# A minibinder interface with an Alteromonas DUF3630 protein

The starting design was a 90-residue helical minibinder that laid its third and fourth helices, and the loop between them, against strands and loops of a DUF3630 family protein from Alteromonas. Every structure and binding outcome described here came from computation, not experiment.

Target sequence: MRSPCKPLDKRKLADRLVITGNKAVFTVPLPSDKHATTQFIEQFLQSTGTRLISSEWGADRFQAVLEQQSQRFYLHIEWLCEAMWLEYEHSTDDIENLVNTLTD

Starting design: SAFERLMEALRKLRKDPSPENARELVRELRNFAKTVKKEIYSKEVRRSYKEQIKQAFREVYMENPHMPLEQDETIVSEMKKVKKLLDENQ

Structure prediction before any mutation:
């Protein structure tokens, strides 16, 4: 059985995000199902040193509230739209600051 | 046209994710599905419709990621139906 639990390299994460407005959009394929999503989230948390606050499944979407250095942000997945992205929960900081922090 | 009304419903929902606008989107998705069943489109038109609808739907959720859509399951179901019909409308 092959596990996709390789830690995200700091450079690889930055290369897989494109900033659009106040959102950092992933350029990689979305997790294909709930199991793959759970594994992806676990890898993300471990690799970035973030903490999972809560998560929620919708009809065809997933949303997690994450926290790093007292800053809360979302990770969203919308399968029908083929989109996965990060955005701050409340902060008005440039989203590039979040990406830089996550990739260090 | 049914397509133009669908796109307007998506734009309205993007700007104001109210239950009323969600119900309108469901109605316009159903209306567009009926039109797709009756009309024949070129491959170019079908591709264009699919891409425009997908992009507009993406914008709704990216701009309103925390909204509780009253009819979320229905919207997703109707969207999948429209996509399938456009794929089959050879």
């Amino acid at each position: 059985m092959r596990s996709p639990c390789k830690p995200l390299d700091k450079r690889k994460l930055a290369d897989r995000l494109v900033i659009t407005g106040n959102k950092a959009v992933f350029t990689v394929p979305l997790p294909s199902d709930k199991h793959a999503t759970t594994q992806f989230i676990e890898q993300f948390l471990q690799s970035t040193g973030t903490r999972l606050i809560s998560s929620e499944w919708g009809a065809d979407r997933f949303q997690a509230v994450l926290e790093q250095q007292s800053q809360r942000f979302y990770l969203h997945i919308e399968w029908l739209c083929e989109a996965m992205w990060l955005e701050y929960e409340h902060s008005t900081d440039d989203i590039e600051n979040l990406v830089n922090t996550l990739t260090d | 046209s049914a397509f133009e009304r669908l796109m307007e419903a998506l734009r309205k929902l993007r700007k104001d994710p109210s239950p009323e606008n969600a119900r309108e989107l469901v109605r316009e998705l159903r209306n567009f599905a009926k039109t797709v069943k009756k009309e024949i489109y070129s491959k170019e038109v079908r591709r264009s419709y699919k891409e425009q609808i997908k992009q507009a739907f993406r914008e709704v959720y990216m701009e309103n990621p925390h909204m509780p859509l009253e009819q979320d399951e229905t919207i997703v179901s109707e969207m999948k139906k429209v996509k399938k019909l456009l794929d089959e409308n050879q």

On binder helix 3, Lys54, Phe57 and Arg58 gathered around target Cys81, and Lys54 formed a salt bridge with target Glu82. Binder Tyr61 met target Arg61 and Glu78, while binder Met62 lay against target Lys23 and Trp85. The connecting loop reached target Tyr74 and His76, and helix 4 ran past target Ala59, Asp60 and Leu80. All edits were made in the binder, each time on the best design so far, called the current lead.

## The connecting loop and its flanking helices

The first mutant changed proline 65 to serine, histidine 66 to phenylalanine, aspartate 72 to lysine and lysine 83 to phenylalanine. Pro65 had touched target Gln63 and His76, His66 target Tyr74, and Asp72 the backbone of target Ala59; Lys83 had no steady partner. The mutant ranked better and became the current lead. Ser65 hydrogen-bonded to target Glu87, Phe66 lay across target Tyr74, Glu87 and Glu89, and Phe83 reached target Leu80. Together these gains probably outweighed placing Lys72 near the like charge of target Arg61.

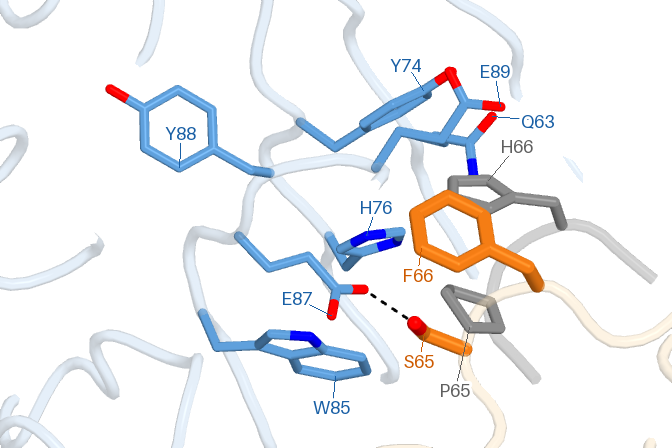
Proline 65 to serine and histidine 66 to phenylalanine, with old side chains gray, new ones orange and target residues, including Tyr74 and Glu87, blue. Here and below, any dashes link polar atoms that lie close in one sampled model; the discussion ignores those that don't recur across predictions.

Phenylalanine 57 to methionine was paired with serine 65 to proline, at positions contacting target Cys81 and target Trp85 and Glu87, respectively. The pair was predicted to weaken binding and was dropped. No reliable pose emerged, though proline's lack of a hydroxyl for target Glu87 may have mattered.

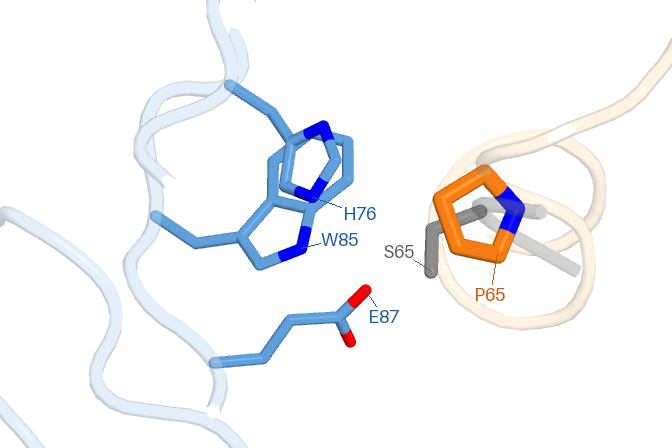
Serine 65 to proline, beside target His76, Trp85 and Glu87.

Glutamate 73 to phenylalanine and lysine 80 to alanine replaced a hydrogen-bond partner of the target Ala59 backbone and a salt-bridge partner of target Asp60. This mutant ranked worse. Its placement was uncertain, but losing polar partners for that target loop was a plausible cost.

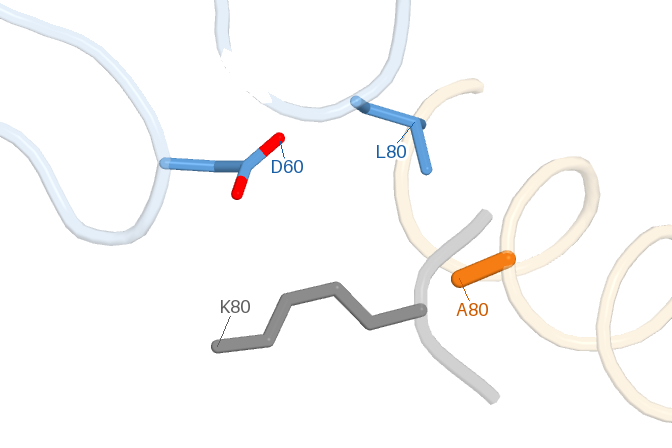
Lysine 80 to alanine, with target Asp60 and Leu80.

Tyrosine 61 to phenylalanine came with serine 65 to proline. Tyr61 had rested on target Glu78, and Ser65 had bonded to target Glu87. The result was expected to be a weaker binder. It could not be positioned with confidence, so the loss of either hydroxyl remained a possible cause.

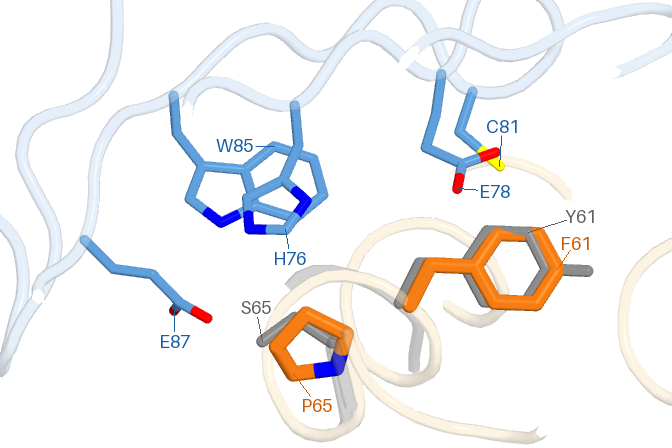
Serine 65 to proline and tyrosine 61 to phenylalanine, near target Glu78, Trp85 and Glu87.

The next mutant combined tyrosine 61 to tryptophan, methionine 62 to leucine, lysine 72 to arginine and phenylalanine 83 to serine. Tyr61 had touched target Glu78, Met62 target Lys23, Val25, Ala83 and Trp85, and Phe83 target Leu80, while Lys72 sat near target Arg61. It ranked worse. With no dependable structure, poorer hydrophobic packing was only a tentative explanation.

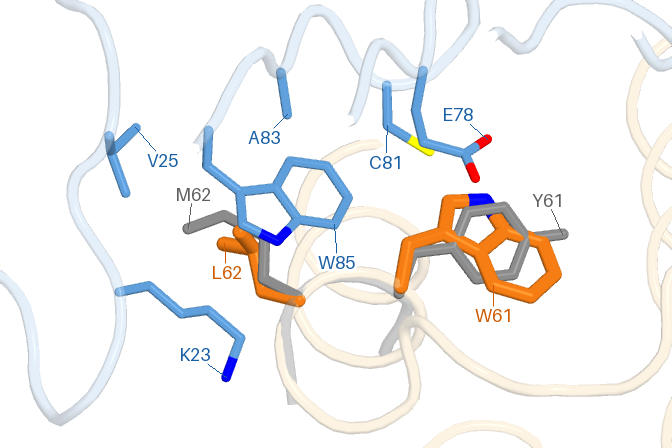
Methionine 62 to leucine and tyrosine 61 to tryptophan, among target Lys23, Glu78 and Trp85.

Phenylalanine 66 to leucine and methionine 79 to lysine altered the ring lying on target Tyr74, Glu87 and Glu89 and a side chain against target Leu80. Binding was predicted to weaken. Leu66 kept the same neighbors, and Lys79 formed a salt bridge with target Asp60 while binder Lys80 lost its own. The new charge apparently just displaced an existing pairing.

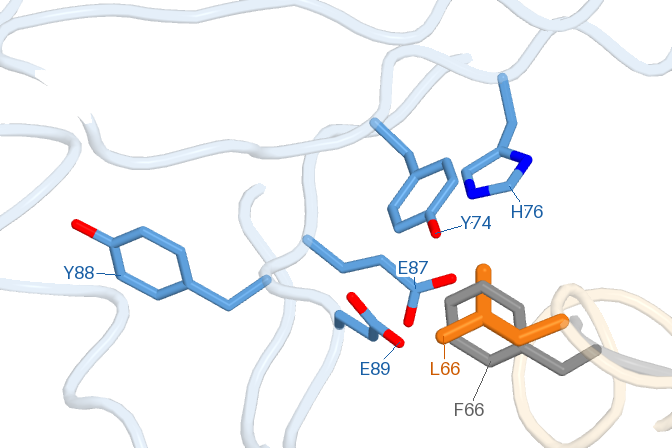
Phenylalanine 66 to leucine, against target Tyr74, Glu87 and Glu89.

Methionine 62 to glutamate accompanied valine 76 to phenylalanine. Met62 had nestled among target Lys23, Val25, Ala83 and Trp85, whereas Val76 only grazed target Ala59, Asp60 and Leu80. The mutant ranked far worse and had no trustworthy pose. Burying a carboxylate on a largely nonpolar patch could have been costly, as could the added bulk at position 76.

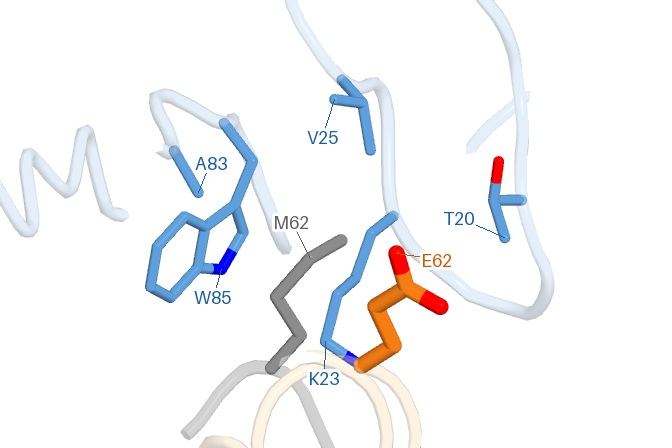
Methionine 62 to glutamate, with target Lys23, Val25, Ala83 and Trp85.

Phenylalanine 57 to tyrosine and phenylalanine 66 to isoleucine changed the rings touching target Cys81 and target Tyr74, Glu87 and Glu89, respectively. A weaker binder was expected. The complex was not clearly defined, but an added hydroxyl or a branched replacement for a flat ring may have fitted poorly.

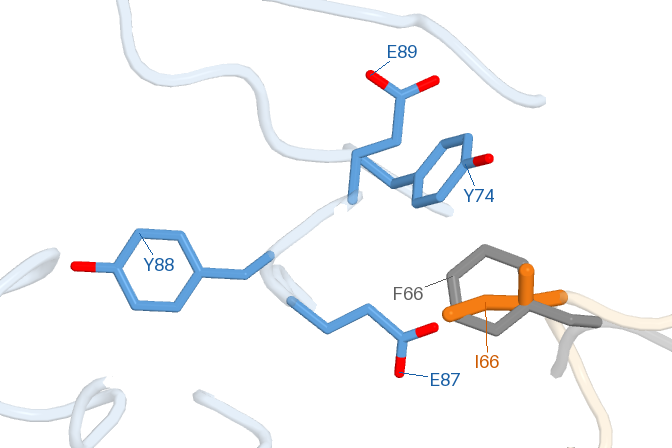
Phenylalanine 66 to isoleucine, near target Tyr74, Glu87 and Glu89.

## Around target Cys81 and Glu56

Phenylalanine 57 to methionine was next combined with leucine 69 to lysine. Phe57 had contacted target Cys81, and Leu69 target Arg61. These edits were predicted to strengthen binding, and both entered the current lead. Lys69 formed a salt bridge with target Glu56, while Met57 only brushed target Cys81. The new charge pair was a plausible contributor, although neither edit was tested alone.

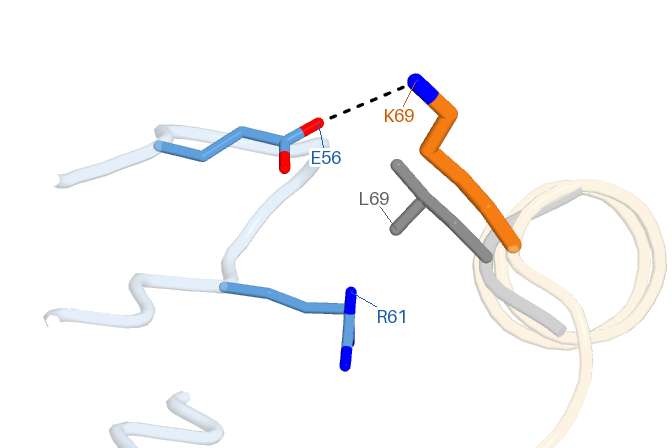
Leucine 69 to lysine, with target Glu56 and Arg61.

Lysine 54 to arginine and arginine 58 to glutamate affected the salt bridge to target Glu82 and a hydrogen bond to the target Cys81 backbone. The mutant ranked far worse. Its contacts could not be assigned, but glutamate cannot donate arginine's hydrogen bonds and might have been repelled by target Glu82.

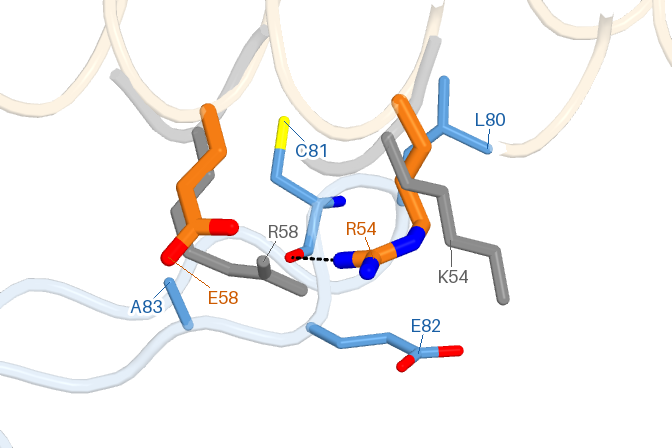
Lysine 54 to arginine and arginine 58 to glutamate, beside target Cys81, Glu82 and Ala83.

Another mutant carried arginine 58 to glycine, tyrosine 61 to phenylalanine, serine 65 to isoleucine and phenylalanine 83 to methionine. The old residues' partners included target Cys81, Glu78, Glu87 and Leu80, in that order. It was expected to be a much weaker binder. No convincing pose was found; lost hydrogen bonds and a helix-loosening glycine were both possible causes.

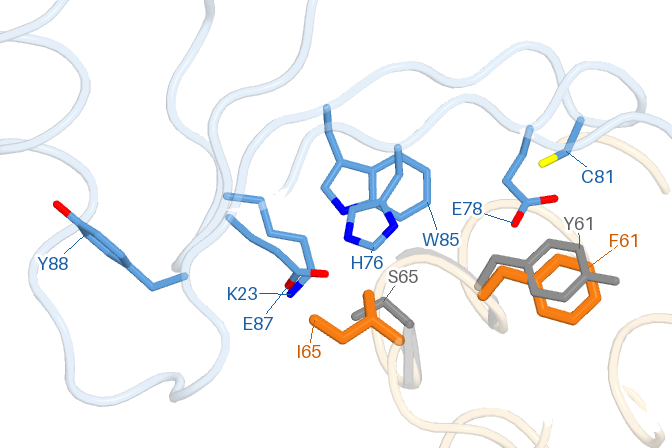
Serine 65 to isoleucine and tyrosine 61 to phenylalanine, laid onto the earlier design's pose near target Glu78 and Glu87.

## Helix 4 against target Asp60 and Leu80

Valine 76 to threonine and phenylalanine 83 to leucine changed residues resting on target Ala59 and Leu80. This mutant ranked better and took over as the current lead. Thr76 lay against target Asp60 and hydrogen-bonded to target Arg61, and Leu83 still touched target Leu80. Threonine may have suited the charged surroundings by offering a hydroxyl at valine's size.

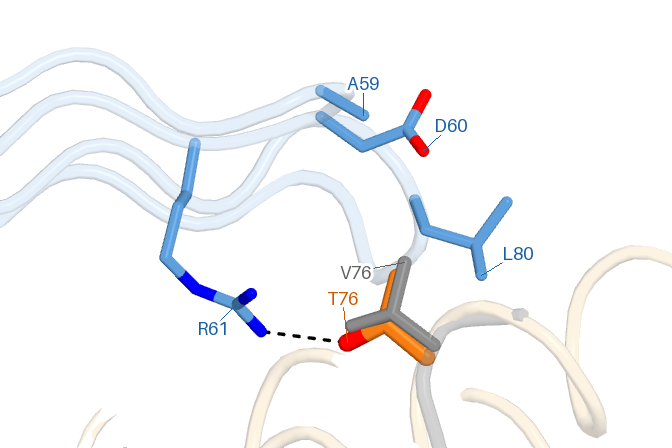
Valine 76 to threonine, among target Ala59, Asp60, Arg61 and Leu80.

Leucine 29 to isoleucine, in helix 2 with no steady target contact, came with leucine 83 to phenylalanine, which faced target Leu80. Binding was predicted to strengthen, and both edits were kept. Ile29 gained no partner, Phe83 remained on target Leu80, binder Thr76 joined it there, and binder Lys54 regained target Cys81. The fit may have tightened, but the contacts did not reveal which edit was responsible.

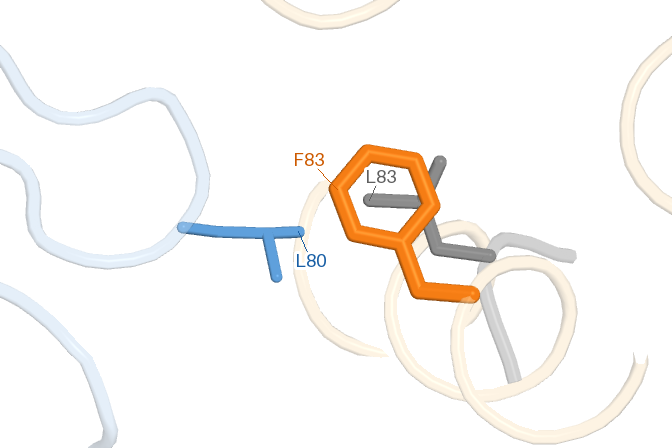
Leucine 83 to phenylalanine, against target Leu80.

## Polar contacts across the interface

Lysine 54 to valine and serine 65 to arginine replaced the partners of target Glu82 and Glu87. They were predicted to weaken binding sharply. Arg65 made a salt bridge with target Glu87 and a hydrogen bond with target Tyr74, but binder Phe66 left that tyrosine. The bridge to target Glu82 vanished, and binder Met57 lost target Leu80 and Cys81. These losses presumably outweighed the new bonds.

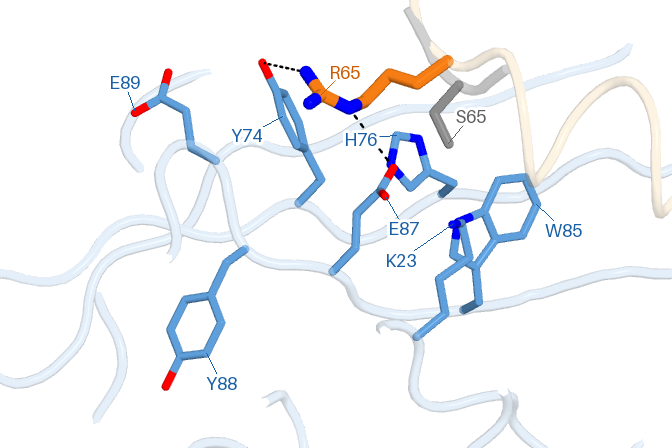
Serine 65 to arginine, with target Tyr74, His76 and Glu87.

Glutamate 73 to lysine and lysine 80 to glutamine edited the residues salt-bridged to target Arg61 and Asp60. The mutant ranked worse. Lys73 found no stable partner, and Gln80 offered only a hydrogen bond to target Asp60, suggesting that complementary charges mattered here.

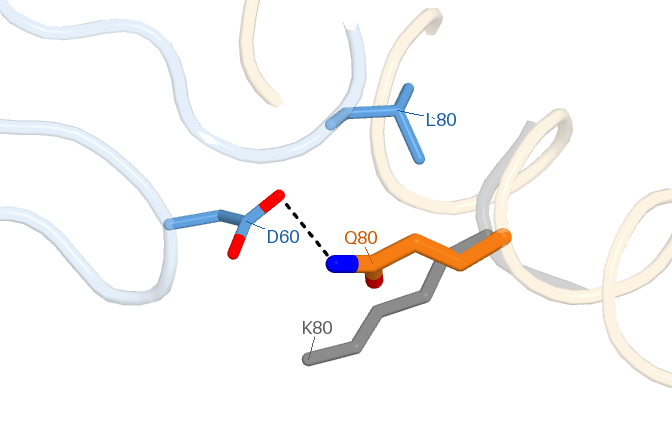
Lysine 80 to glutamine, beside target Asp60 and Leu80.

Tyrosine 61 to phenylalanine and lysine 69 to arginine involved residues touching target Glu78 and Glu56. Predicted binding was essentially unchanged, so the current lead stayed. Phe61 still rested on target Glu78, and Arg69 kept the salt bridge while adding a hydrogen bond to the target Trp57 backbone. An aromatic ring and a positive charge seemed sufficient at these positions.

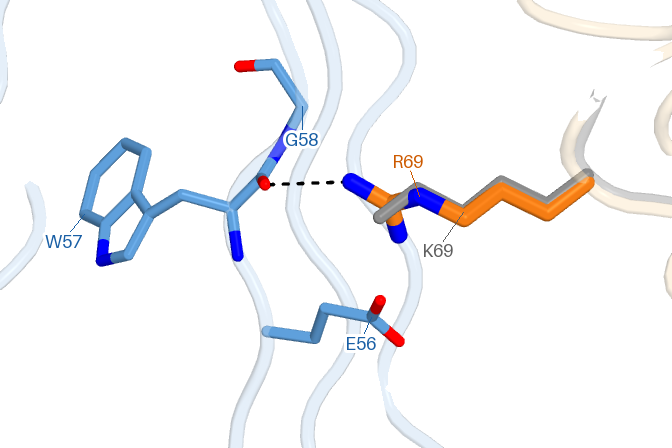
Lysine 69 to arginine, with target Glu56, Trp57 and Gly58.

Serine 65 to glutamate was paired with threonine 76 to isoleucine; the old hydroxyls had bonded to target Glu87 and Arg61. A far weaker binder was expected. Glu65 sat near the like charge of target Glu87, Ile76 made only glancing contact, and binder Glu73 lost its bridge to target Arg61. Repulsion and lost polar bonds probably acted together.

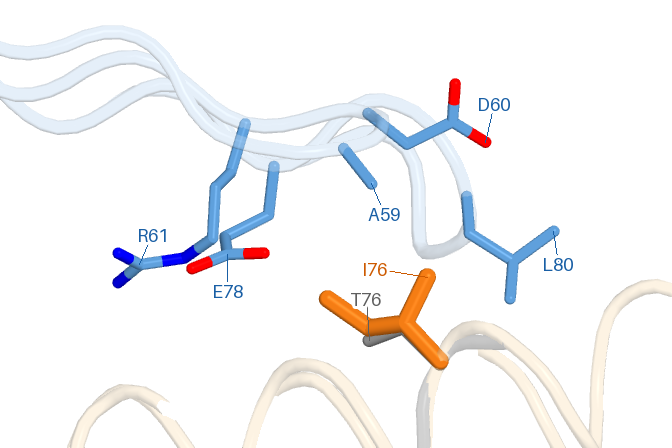
Threonine 76 to isoleucine, near target Asp60, Arg61 and Leu80.

Serine 65 to lysine and threonine 76 to tryptophan replaced the same partners of target Glu87 and Arg61. This mutant ranked far worse. Lys65 bonded to the backbone of target Tyr88 and Glu89, and Trp76 to target Asp60. However, binder Phe66, Lys69 and Lys80 lost their packing against target Tyr74, Glu56 and Asp60, respectively, so the larger side chains may have dislodged their neighbors.

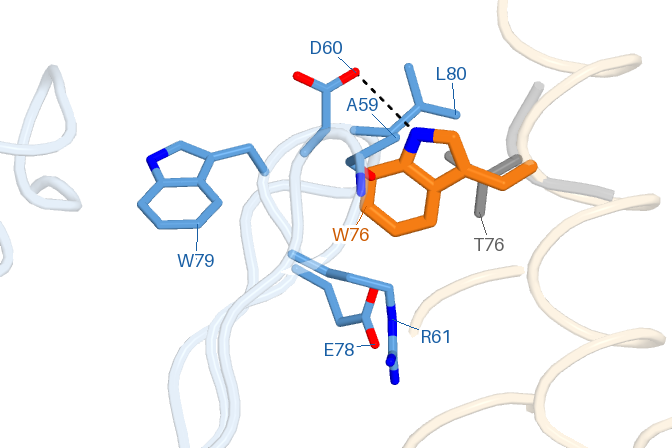
Threonine 76 to tryptophan, among target Ala59, Asp60 and Leu80.

Lysine 54 to asparagine, arginine 58 to tyrosine, phenylalanine 66 to histidine and glutamate 73 to alanine were made together. The old residues' contacts included target Glu82, Cys81, Tyr74 and Arg61, respectively. The edits were predicted to weaken binding greatly. The pose was unresolved, though removing salt bridges from both helices was a likely contributor.

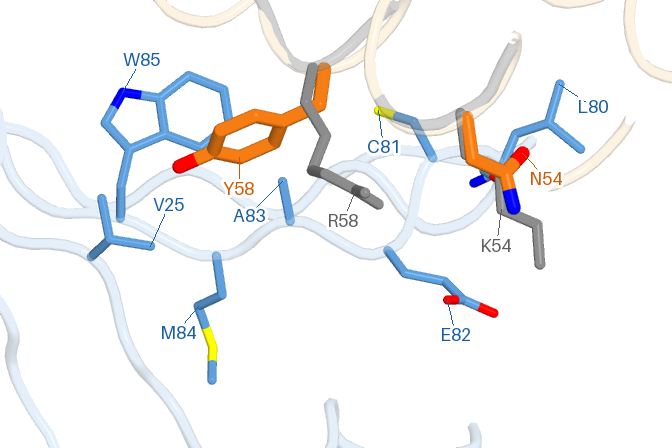
Arginine 58 to tyrosine and lysine 54 to asparagine, laid onto the earlier design's pose near target Cys81, Glu82 and Ala83.

## The whole interface

The best design was the mutant that introduced Ile29 and restored Phe83. It also carried Met57, Ser65, Phe66, Lys69, Lys72 and Thr76, ranked far better than the start, and had a confidently predicted interface.

Final design: SAFERLMEALRKLRKDPSPENARELVREIRNFAKTVKKEIYSKEVRRSYKEQIKQAMREVYMENSFMPKEQKETITSEMKKVFKLLDENQ

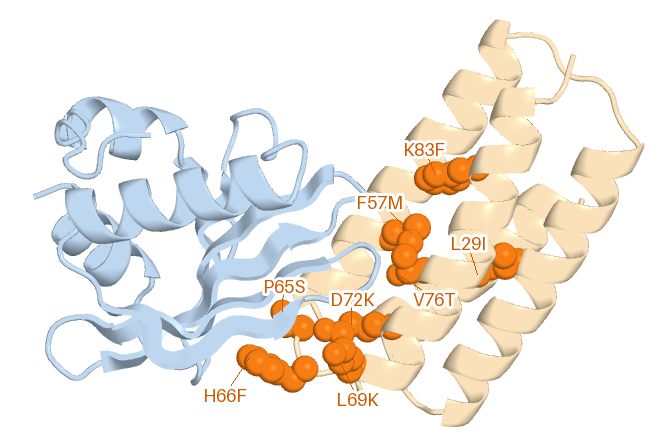
The final complex, with the target pale blue, the binder pale orange and side chains that differ from the start as orange spheres.

The predictions favored a binder that matched the target's charges: positive side chains at binder positions 54, 69 and 80 for target Glu82, Glu56 and Asp60, and glutamate at 73 for target Arg61. They also favored binder Arg58 against the target Cys81 backbone, and small hydroxyl residues at binder positions 65 and 76 for target Glu87 and Arg61.

The preferred packing placed binder Met57, Met79 and Phe83 around target Leu80, binder Met62 on target Lys23 and Trp85, and binder Phe66 on target Tyr74. Either tyrosine or phenylalanine appeared acceptable at binder position 61, against target Glu78.

Because edits came in groups, these preferences remain inferences. The predictions disfavored mutants with acidic residues at binder positions 58, 62 or 65, proline at 65, larger side chains at 65 or 76, or broken salt bridges, even when new contacts formed in their place.